Scientist: The target is a Paenibacillus phospholipase, possibly just one domain: MIVMEEKFALPSRSFNYLLALPDAHNQDSVEEWPLILFLHGINRRGDDISLIRDYGLCTRLQQENELPFLLLAPQCPGHSSWTDELEPIMLLLHDILERYNVDRKRVYLTGFSMGGHAAWYYAAHKPGLFAAVSPISGWFNPDQAELLKDVPIWAFHGDSDDVVPFERTHEMIEALKEHNPQVRFTPISGEGHRIMHHAYDQEEWIEWLLSHKHED

The starting binder is a nanobody: QVQLVESGGGLVQAGGSLRLSCAASGRSISTYDAGWFRQAPGKEREFVAVVMWNGGDTDYAHSVKGRFTISRDNAKNTVYLQMNSLKPEDTAVYYCAVGGPFGDPSSYYYWGQGTQVTVSS

Computed backbone of the complex, before any changes:
């Protein structure tokens, strides 16, 4: 993996991001690659990119064989939220899609905690953008489940989570049953809030994401 | 659906007290964080106080700490804000909200219609 740590500049603000490319990625090739957008939890906000370097899905860049996708991991500014950052993050994502050889039908979204909420929120507010979404220890308004009717979802939540109650994901899963036939839920028995490794360390999770592609 | 209805607002002189109530209906809010937010004319909505679902821990905006007390009664499905030593700068519409953690307005998804608090000098 080729790992770059950059700032994304907007007219009135900037934020850090990490971009990882497969070594085989070549902008001059016809081969397009999938992309995963990873959104971190609240404690990793700020202007110090080292806070996300060895965190969540980014830990695979240090410990695994080459990954079959581009990894994009922005850093939320301090005292902001991913929901307030929706449009800036979309500008970053579209900049990456223009600059690198990404399969636009194979863009995926995942996040943990605050980023798990953002995974629900971004999928709901940008219909058709993501080919599949994996919220980890997140929450969302179950009364808005219809906004998520067309996207494959695999959600994870610890049943002993004392930060974000398990019920936050469970109520989303129940609400989605009437709207979305492509919903998968893995409760993590006996586990609390910090469960990203139960999703991100399993090859089935990667295979599941990559099996989803938008139709022409 | 959760519906939230605030009450207890009104006009009070500086140094006075008010108690706001937020009655929830539709379903239990016992597993949500519950908070109070306020918005003065021409300003952004700001955090005032939160009481957490787990263990009942609380947090307050610096400007109200020591003067305001948030509490909840899960048996009555109700959230309260006791407001003491009121100042003219506390004048705002006060909103009850329930939802996700961290005191961030964007993490809350059930909101009341608000109750006006006016503090005269």
């Amino acid at each position: 993996m080729i790992v770059m740590e950059e700032k994304f500049a907007l007219p009135s603000r900037s934020f850090n991001y990490l971009l990882a490319l497969p070594d085989a990625h070549n902008q001059d090739s016809v081969e397009e690659w999938p992309l995963i957008l990873f959104l971190h939890g609240i404690n990793r906000r700020g202007d110090d990119i080292s806070l996300i370097r060895d965190y969540g899905l980014c830990t695979r860049l240090q410990q695994e064989n080459e990954l079959p996708f581009l990894l994009l991991a922005p850093q939320c500014p301090g005292h902001s939220s991913w929901t307030d950052e929706l449009e800036p993050i979309m500008l970053l994502l579209h900049d990456i899609l223009e600059r690198y050889n990404v399969d636009r039908k194979r863009v995926y979204l995942t996040g943990f905690s605050m980023g798990g909420h953002a995974a629900w929120y971004y999928a709901a507010h940008k219909p058709g953008l993501f080919a599949a979404v994996s919220p980890i220890s997140g929450w969302f308004n179950p009364d808005q489940a219809e906004l998520l009717k067309d996207v494959p979802i695999w959600a994870f939540h610890g049943d002993s989570d004392d930060v974000v109650p398990f019920e936050r994901t469970h109520e989303m899963i129940e609400a989605l049953k009437e709207h979305n036939p492509q919903v998968r839920f893995t409760p993590i028995s006996g586990e609390g809030h910090r469960i990203m490794h139960h999703a991100y360390d399993q090859e089935e999770w990667i295979e599941w994401l990559l099996s989803h592609k938008h139709e022409d | 659906q959760v519906q939230l209805v605030e009450s207890g607002g009104g006009l009070v002189q500086a140094g006075g007290s008010l108690r706001l109530s937020c009655a929830a209906s539709g379903r239990s809010i016992s597993t949500y964080d519950a908070g109070w937010f306020r918005q003065a004319p021409g300003k952004e909505r700001e955090f005032v106080a939160v009481v957490m679902w787990n263990g009942g821990d609380t947090d307050y905006a610096h400007s109200v700490k020591g003067r305001f007390t948030i509490s909840r009664d899960n048996a009555k499905n109700t959230v309260y804000l006791q407001m003491n030593s009121l100042k003219p700068e506390d004048t705002a519409v006060y909103y009850c909200a329930v939802g996700g953690p961290f005191g961030d307005p964007s993490s809350y998804y059930y909101w009341g219609q608000g109750t006006q608090v006016t503090v005269s000098s």

Where do they meet?

Colleague: Mostly on target loops, around hydrophobic Ile42, Trp139 and Val163 and charged Asp84, Asp143, Arg168 and Glu171. Numbering is sequential along each chain, with no antibody scheme. All structures and effects on binding here are computed predictions, not measurements.

Scientist: The first trial changes Pro101 to Phe in the binder's CDR3, where proline rests against target Trp139. How would it fare?

Colleague: Likely far better than the start, so it becomes the incumbent, the design to build on. Phe101 keeps Trp139 and adds target Ile42, Val163 and Val164. Filling that hydrophobic patch presumably outweighs the hydrogen bonds lost by binder Thr31 and Asn54.

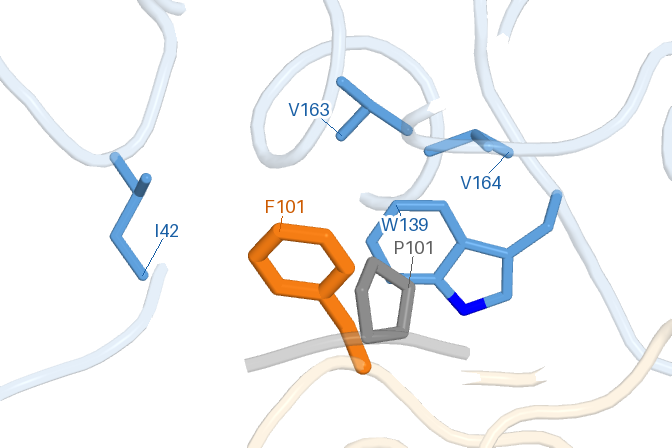
Pro101 to Phe, with the old side chain gray, the new one orange, and target Ile42, Trp139, Val163 and Val164 blue. These views use one predicted model apiece and draw its polar contacts as dashes; some don't hold up in repeat predictions, and the text doesn't count them.

Scientist: In CDR1, Thr31 now touches target Pro165 and Glu167. Is Thr31 to Lys expected to increase affinity?

Colleague: No, a large decrease is expected. Lysine keeps both contacts but forms no salt bridge, while binder Phe101 loses target Val163 and Val164, which may explain the cost.

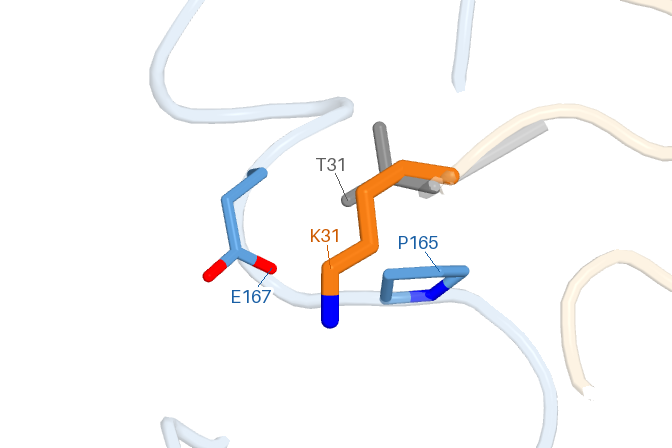
Thr31 to Lys beside target Pro165 and Glu167.

Scientist: Binder Gly100 only grazes target Trp139 and Arg168. Does Gly100 to Pro make a weaker or stronger partner?

Colleague: Much weaker, by prediction. The variant has no reliable placement, so contacts cannot say why, though proline may restrict a backbone that needs glycine's freedom.

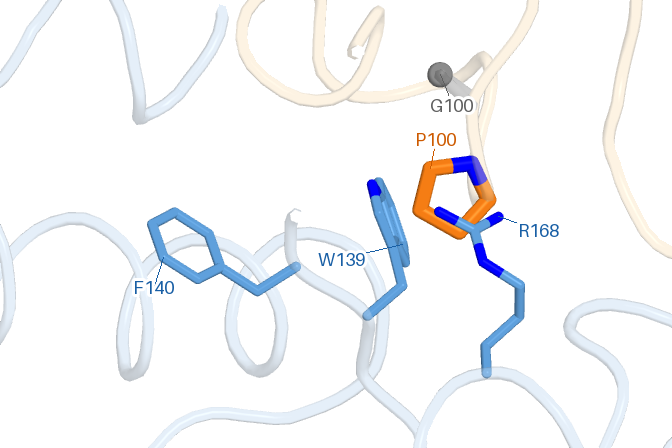
Gly100 to Pro, laid onto the incumbent's pose, with target Trp139, Phe140 and Arg168.

Scientist: At the same lightly touching position, does Gly100 to Val give a better binder than the incumbent?

Colleague: No, a far poorer one is predicted. Valine does lie against target Trp139 and Arg168, but binder Thr31 trades its packing for hydrogen bonds to Arg168, and binder Tyr32 loses packing against target Glu171. Perhaps a side chain here shifts how the loops sit.

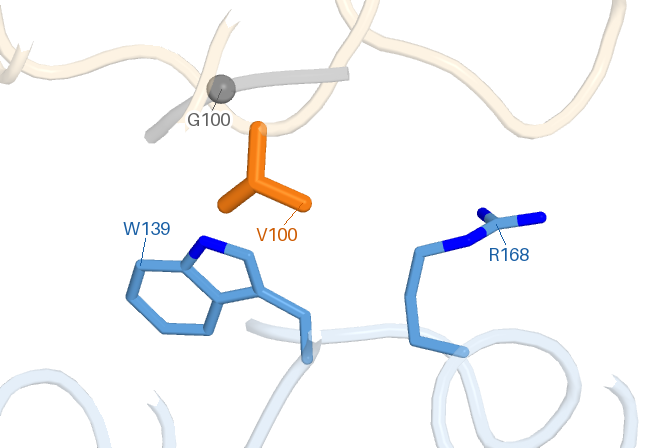
Gly100 to Val with target Trp139 and Arg168.

Scientist: Binder Tyr109 lies against target Phe140 and Asn141, hydrogen bonding to the Phe140 backbone and to Arg168. Does Tyr109 to His improve complementarity?

Colleague: No, predicted binding worsens sharply, and the pose is uncertain. The shorter histidine probably cannot reproduce tyrosine's combination of packing and hydrogen bonds.

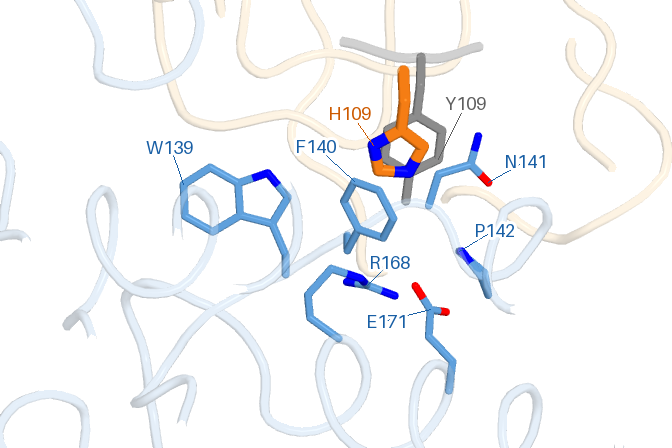
Tyr109 to His among target Trp139, Phe140, Asn141 and Arg168.

Scientist: The next trial combines Thr31 to Ser, Gly100 to Glu and Ser106 to Glu. On the target, the threonine touches Pro165 and Glu167, the glycine skims Trp139 and Arg168, and the serine hydrogen bonds to Ser81 and Thr83. What happens to binding?

Colleague: It is predicted to fall steeply, with no dependable pose. Losing Gly100 is a suspect, as is placing a glutamate near target Asp84, but the substitutions cannot be separated.

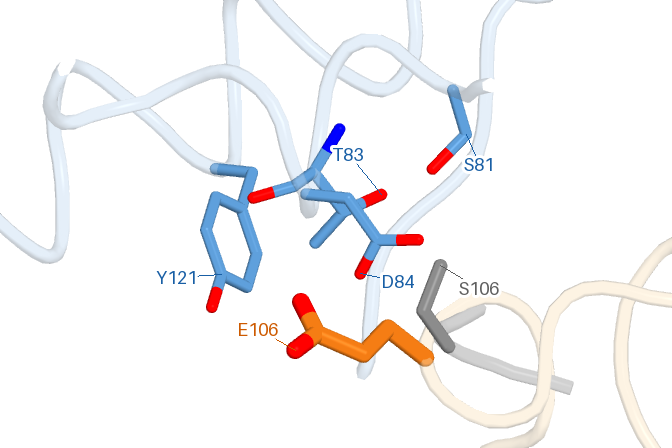
Ser106 to Glu, laid onto the incumbent's pose, with target Ser81, Thr83, Asp84 and Tyr121.

Scientist: In CDR2, Trp53 covers target Asp162 and Pro165 and hydrogen bonds to the Val163 backbone. Were the binder to carry Trp53 to Asp, how would it fare?

Colleague: Likely far worse than the incumbent. No trustworthy pose emerges, but swapping a broad ring for a negative charge beside target Asp161 and Asp162 plausibly replaces packing with repulsion.

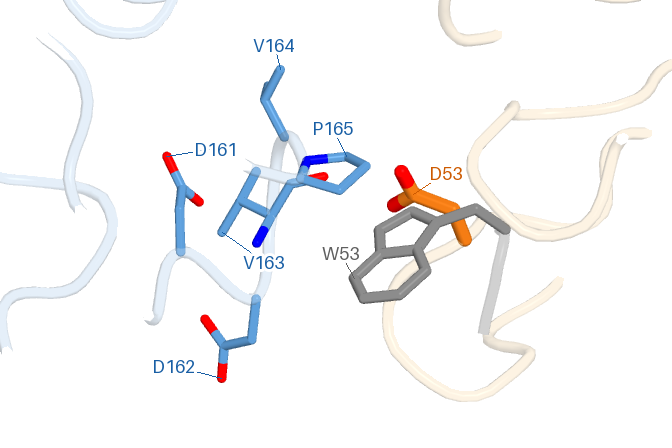
Trp53 to Asp, laid onto the incumbent's pose, with target Asp161 through Pro165.

Scientist: Binder Asp104 makes only marginal contact with target Ser81. Should Asp104 to Leu raise affinity?

Colleague: Yes, an increase is expected, and this becomes the incumbent. Leu104 nestles against target Ile42, Ser81, Met114 and Trp139, although binder Phe101 loses Ile42 and binder Ser106 loses its bond to Ser81. Leucine probably suits this largely nonpolar spot, and it removes a negative charge near target Asp84.

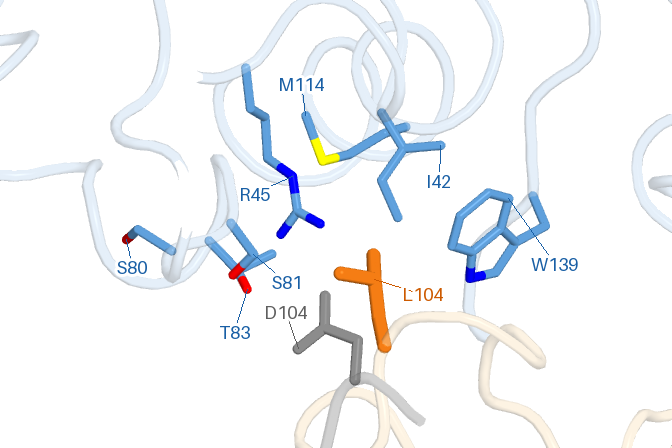
Asp104 to Leu among target Ile42, Ser81, Met114 and Trp139.

Scientist: Binder Tyr110 hydrogen bonds to target Asn141 and Asp143. Is the Tyr110 to Met variant weaker or stronger?

Colleague: Weaker, the prediction suggests. Methionine finds no lasting contact, and among other shifts binder Gly99 loses its bond to target Arg168. The missing hydroxyl is a likely cause.

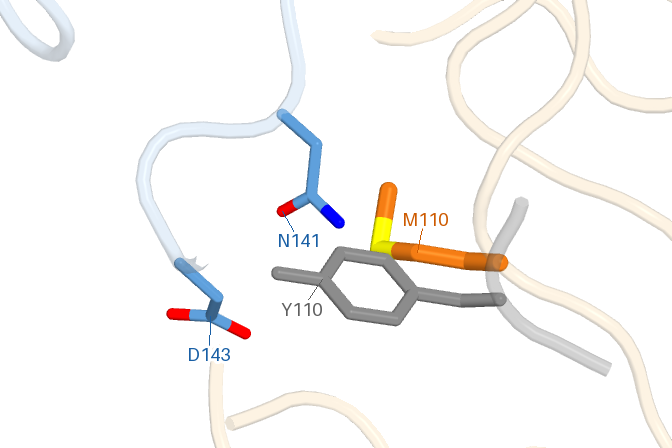
Tyr110 to Met with target Asn141 and Asp143.

Scientist: Asp57 in CDR2 has no stable target contact. Is the Asp57 to Ser version a better binder?

Colleague: No, they are predicted to be on par, so the incumbent stays. Serine makes no stable contact either, presumably being too far away.

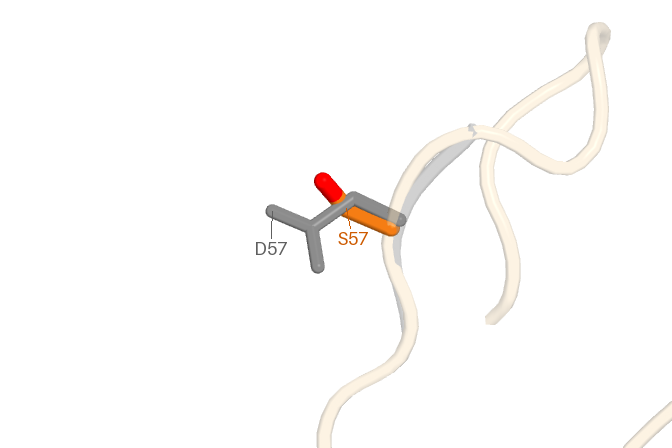
Asp57 to Ser, with no target residue close enough to draw.

Scientist: Take Phe101 to Leu, Leu104 to Asp and Tyr109 to Phe together. Phe101 touches target Trp139, Val163 and Val164; Leu104 touches target Ile42, Ser81, Met114 and Trp139; Tyr109 meets target Phe140, Asn141 and Arg168. Does the fit improve?

Colleague: No, modelled binding worsens greatly. Leu101 keeps only Trp139, Asp104 hydrogen bonds to Ser81 but sits near the like charge of target Asp84, and Phe109 packs without bonding to Arg168. Any of these could contribute.

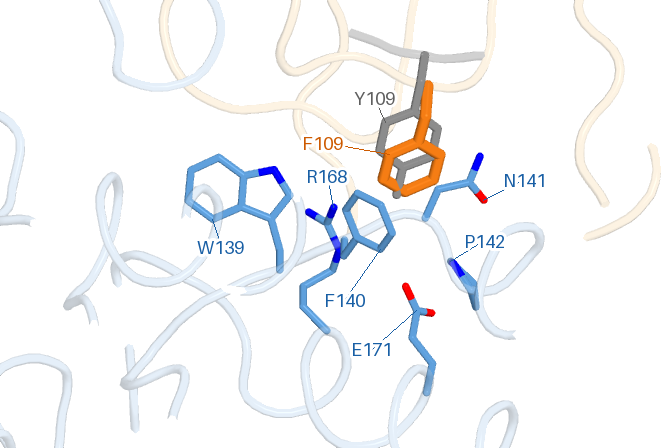
Tyr109 to Phe with target Phe140, Asn141, Pro142 and Arg168.

Scientist: Suppose the binder gets Asn54 to Tyr, Gly99 to Glu and Gly100 to Tyr. Asn54 brushes target Asp162, the Gly99 backbone hydrogen bonds to target Arg168, and Gly100 grazes that arginine and target Trp139. What happens?

Colleague: Predicted binding drops heavily, and the binder cannot be placed with confidence. Replacing both glycines may distort CDR3, though no substitution is isolated.

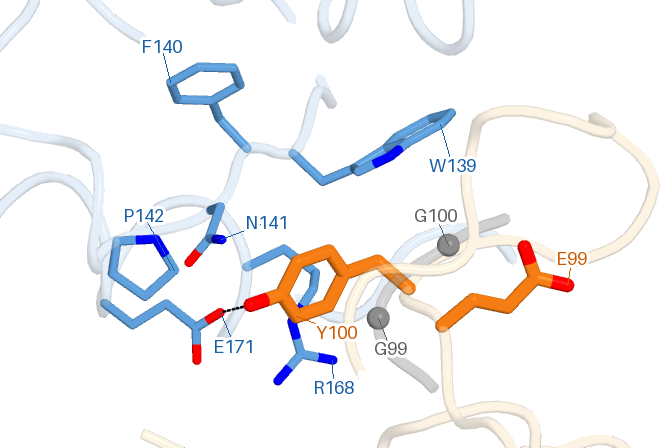
Gly100 to Tyr and Gly99 to Glu with target Trp139, Phe140, Arg168 and Glu171.

Scientist: How would Gly99 to Trp fare alone, given that glycine's backbone bond to target Arg168?

Colleague: Likely far worse. The pose is unresolved, but there may simply be no room for so large a ring.

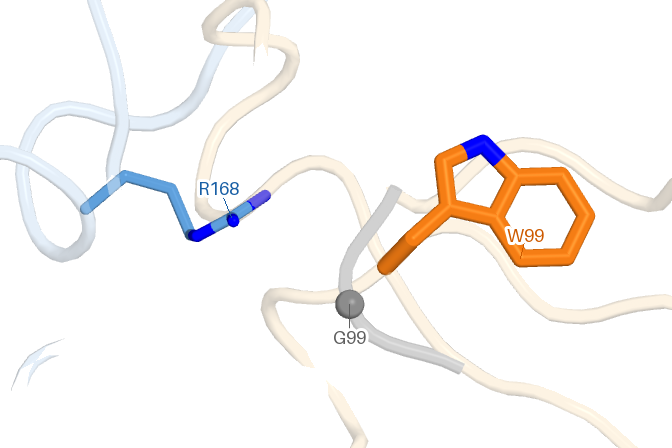
Gly99 to Trp, laid onto the incumbent's pose, with target Arg168.

Scientist: Met52 in CDR2 hardly reaches target Asp162 and Val163. Is Met52 to Ser expected to increase affinity?

Colleague: No real change is expected, and methionine stays. Ser52 has no consistent contact, while binder Ser106 regains its bond to target Ser81. The methionine seems to contribute little to the interface.

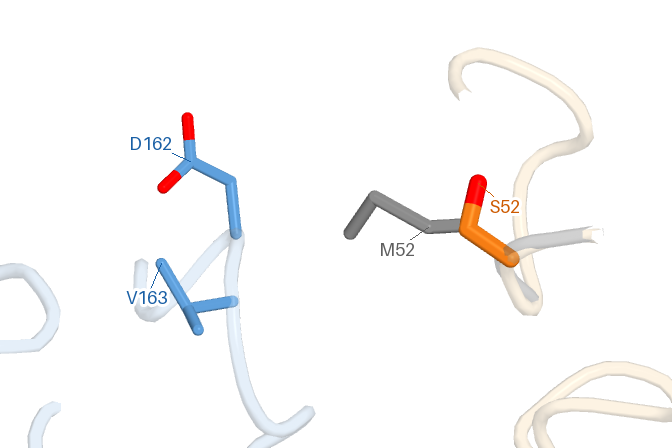
Met52 to Ser with target Asp162 and Val163.

Scientist: Next come Gly56 to Asp, Pro105 to Met and Ser107 to Thr, all at binder positions without steady target contacts. Weaker or stronger?

Colleague: Stronger, by prediction, and all three enter the incumbent. Thr107 settles against target His117 and Trp139, while Asp56 and Met105 make no lasting contact. Binder Phe101 regains target Ile42, and binder Ser106 bonds to target Ser81 and leans on Thr83. Threonine's extra methyl is a tempting explanation, but losing the proline could also reshape the loop, so credit belongs to the set.

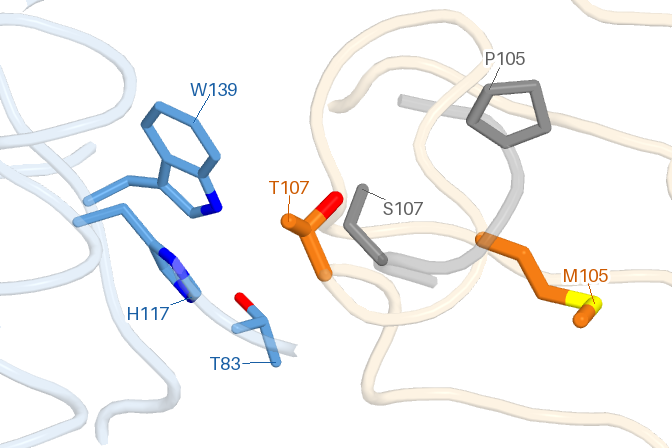
Ser107 to Thr and Pro105 to Met with target Thr83, His117 and Trp139.

Scientist: The backbone of binder Gly99 still bonds to target Arg168. Does Gly99 to Gln make a better binder?

Colleague: No, it is predicted to be far poorer. Glutamine hydrogen bonds instead to the target's Phe140 backbone and Glu171, and binder Tyr32 loses its hold on Glu171. Even with other new bonds nearby, a side chain here seems to disrupt more than it adds.

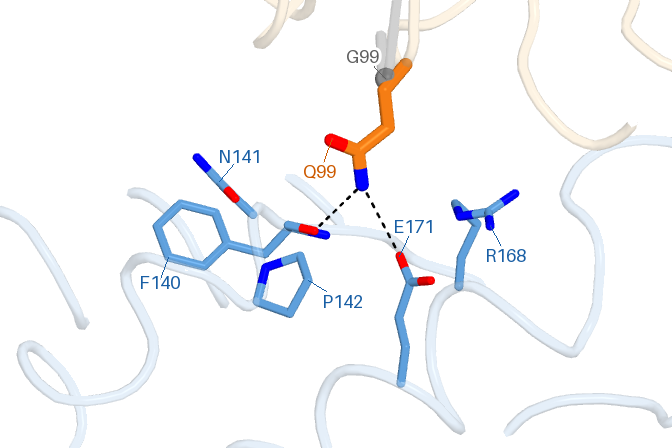
Gly99 to Gln with target Phe140, Arg168 and Glu171.

Scientist: Now consider Phe101 to Leu, Leu104 to Asp and Tyr109 to Asn. Phe101 touches target Ile42, Trp139, Val163 and Val164; Leu104 touches target Ile42, Ser81 and Met114; Tyr109 spans target Phe140 to Pro142 and bonds to Arg168. Does complementarity improve?

Colleague: No, computed binding is much worse. Leu101 retains only Trp139, Asp104 scarcely meets Ser81, and Asn109 keeps Asn141 and a bond to the Phe140 backbone but loses the rest. Reduced packing across these positions is the likely cause.

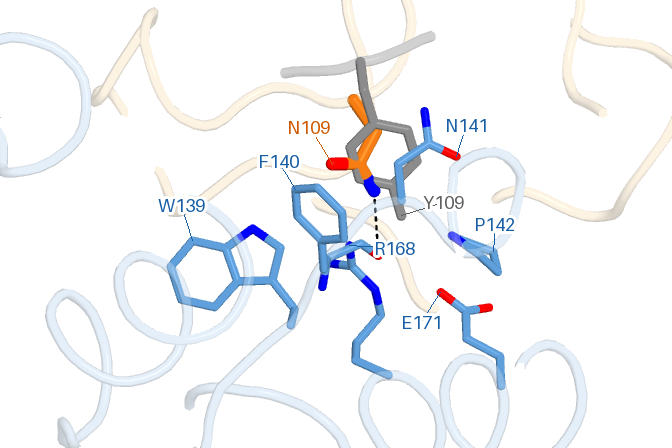
Tyr109 to Asn with target Phe140, Asn141, Pro142 and Arg168.

Scientist: Arg27 in CDR1 forms a salt bridge with target Glu171. What does Arg27 to Thr do to binding?

Colleague: It is predicted to stay about level, so the incumbent stands. Thr27 has no stable contact, and binder Thr107 loses target His117. The bridge may be worth little because water competes for both charges.

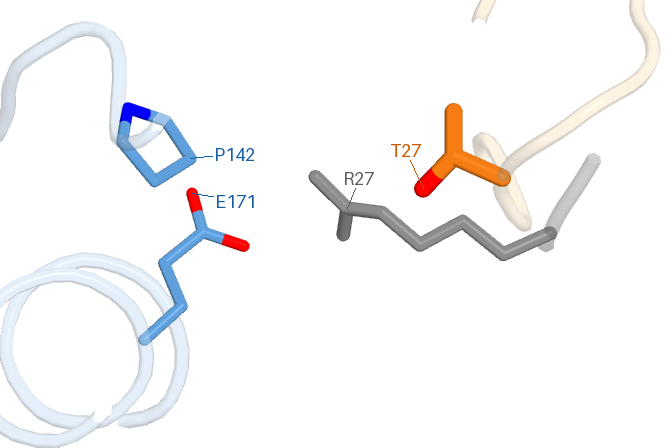
Arg27 to Thr with target Pro142 and Glu171.

Scientist: Which design is best overall?

Colleague: The one carrying Gly56 to Asp, Pro101 to Phe, Asp104 to Leu, Pro105 to Met and Ser107 to Thr. It is predicted to bind far better than the start, with a confidently modelled interface: QVQLVESGGGLVQAGGSLRLSCAASGRSISTYDAGWFRQAPGKEREFVAVVMWNGDDTDYAHSVKGRFTISRDNAKNTVYLQMNSLKPEDTAVYYCAVGGFFGLMSTYYYWGQGTQVTVSS

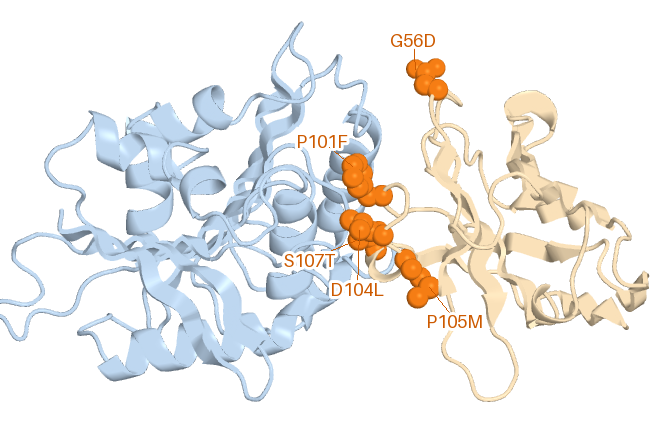
The final complex, target pale blue and binder pale orange, with side chains that differ from the start as orange spheres.

Scientist: What does this target want from a binder?

Colleague: The predictions favor hydrophobic CDR3 side chains over target Ile42, Met114, Trp139, Val163 and Val164: an aromatic ring at binder position 101 and leucine at 104. Binder Thr107 extends that packing, though its support comes only from a combined trial.

Around this core, they favor aromatics that also hydrogen bond: binder Trp53 at target Asp162, Val163 and Pro165, binder Tyr109 at target Phe140 and Arg168, and binder Tyr110 at target Asp143. Binder positions 27, 52 and 57 tolerate the small polar replacements tried.

They disfavor aspartate at binder positions 53 and 104, both near target acids, and lysine at 31. They also favor leaving binder Gly99 and Gly100 alone, since every variant replacing either is predicted to bind far worse, even when it makes new contacts.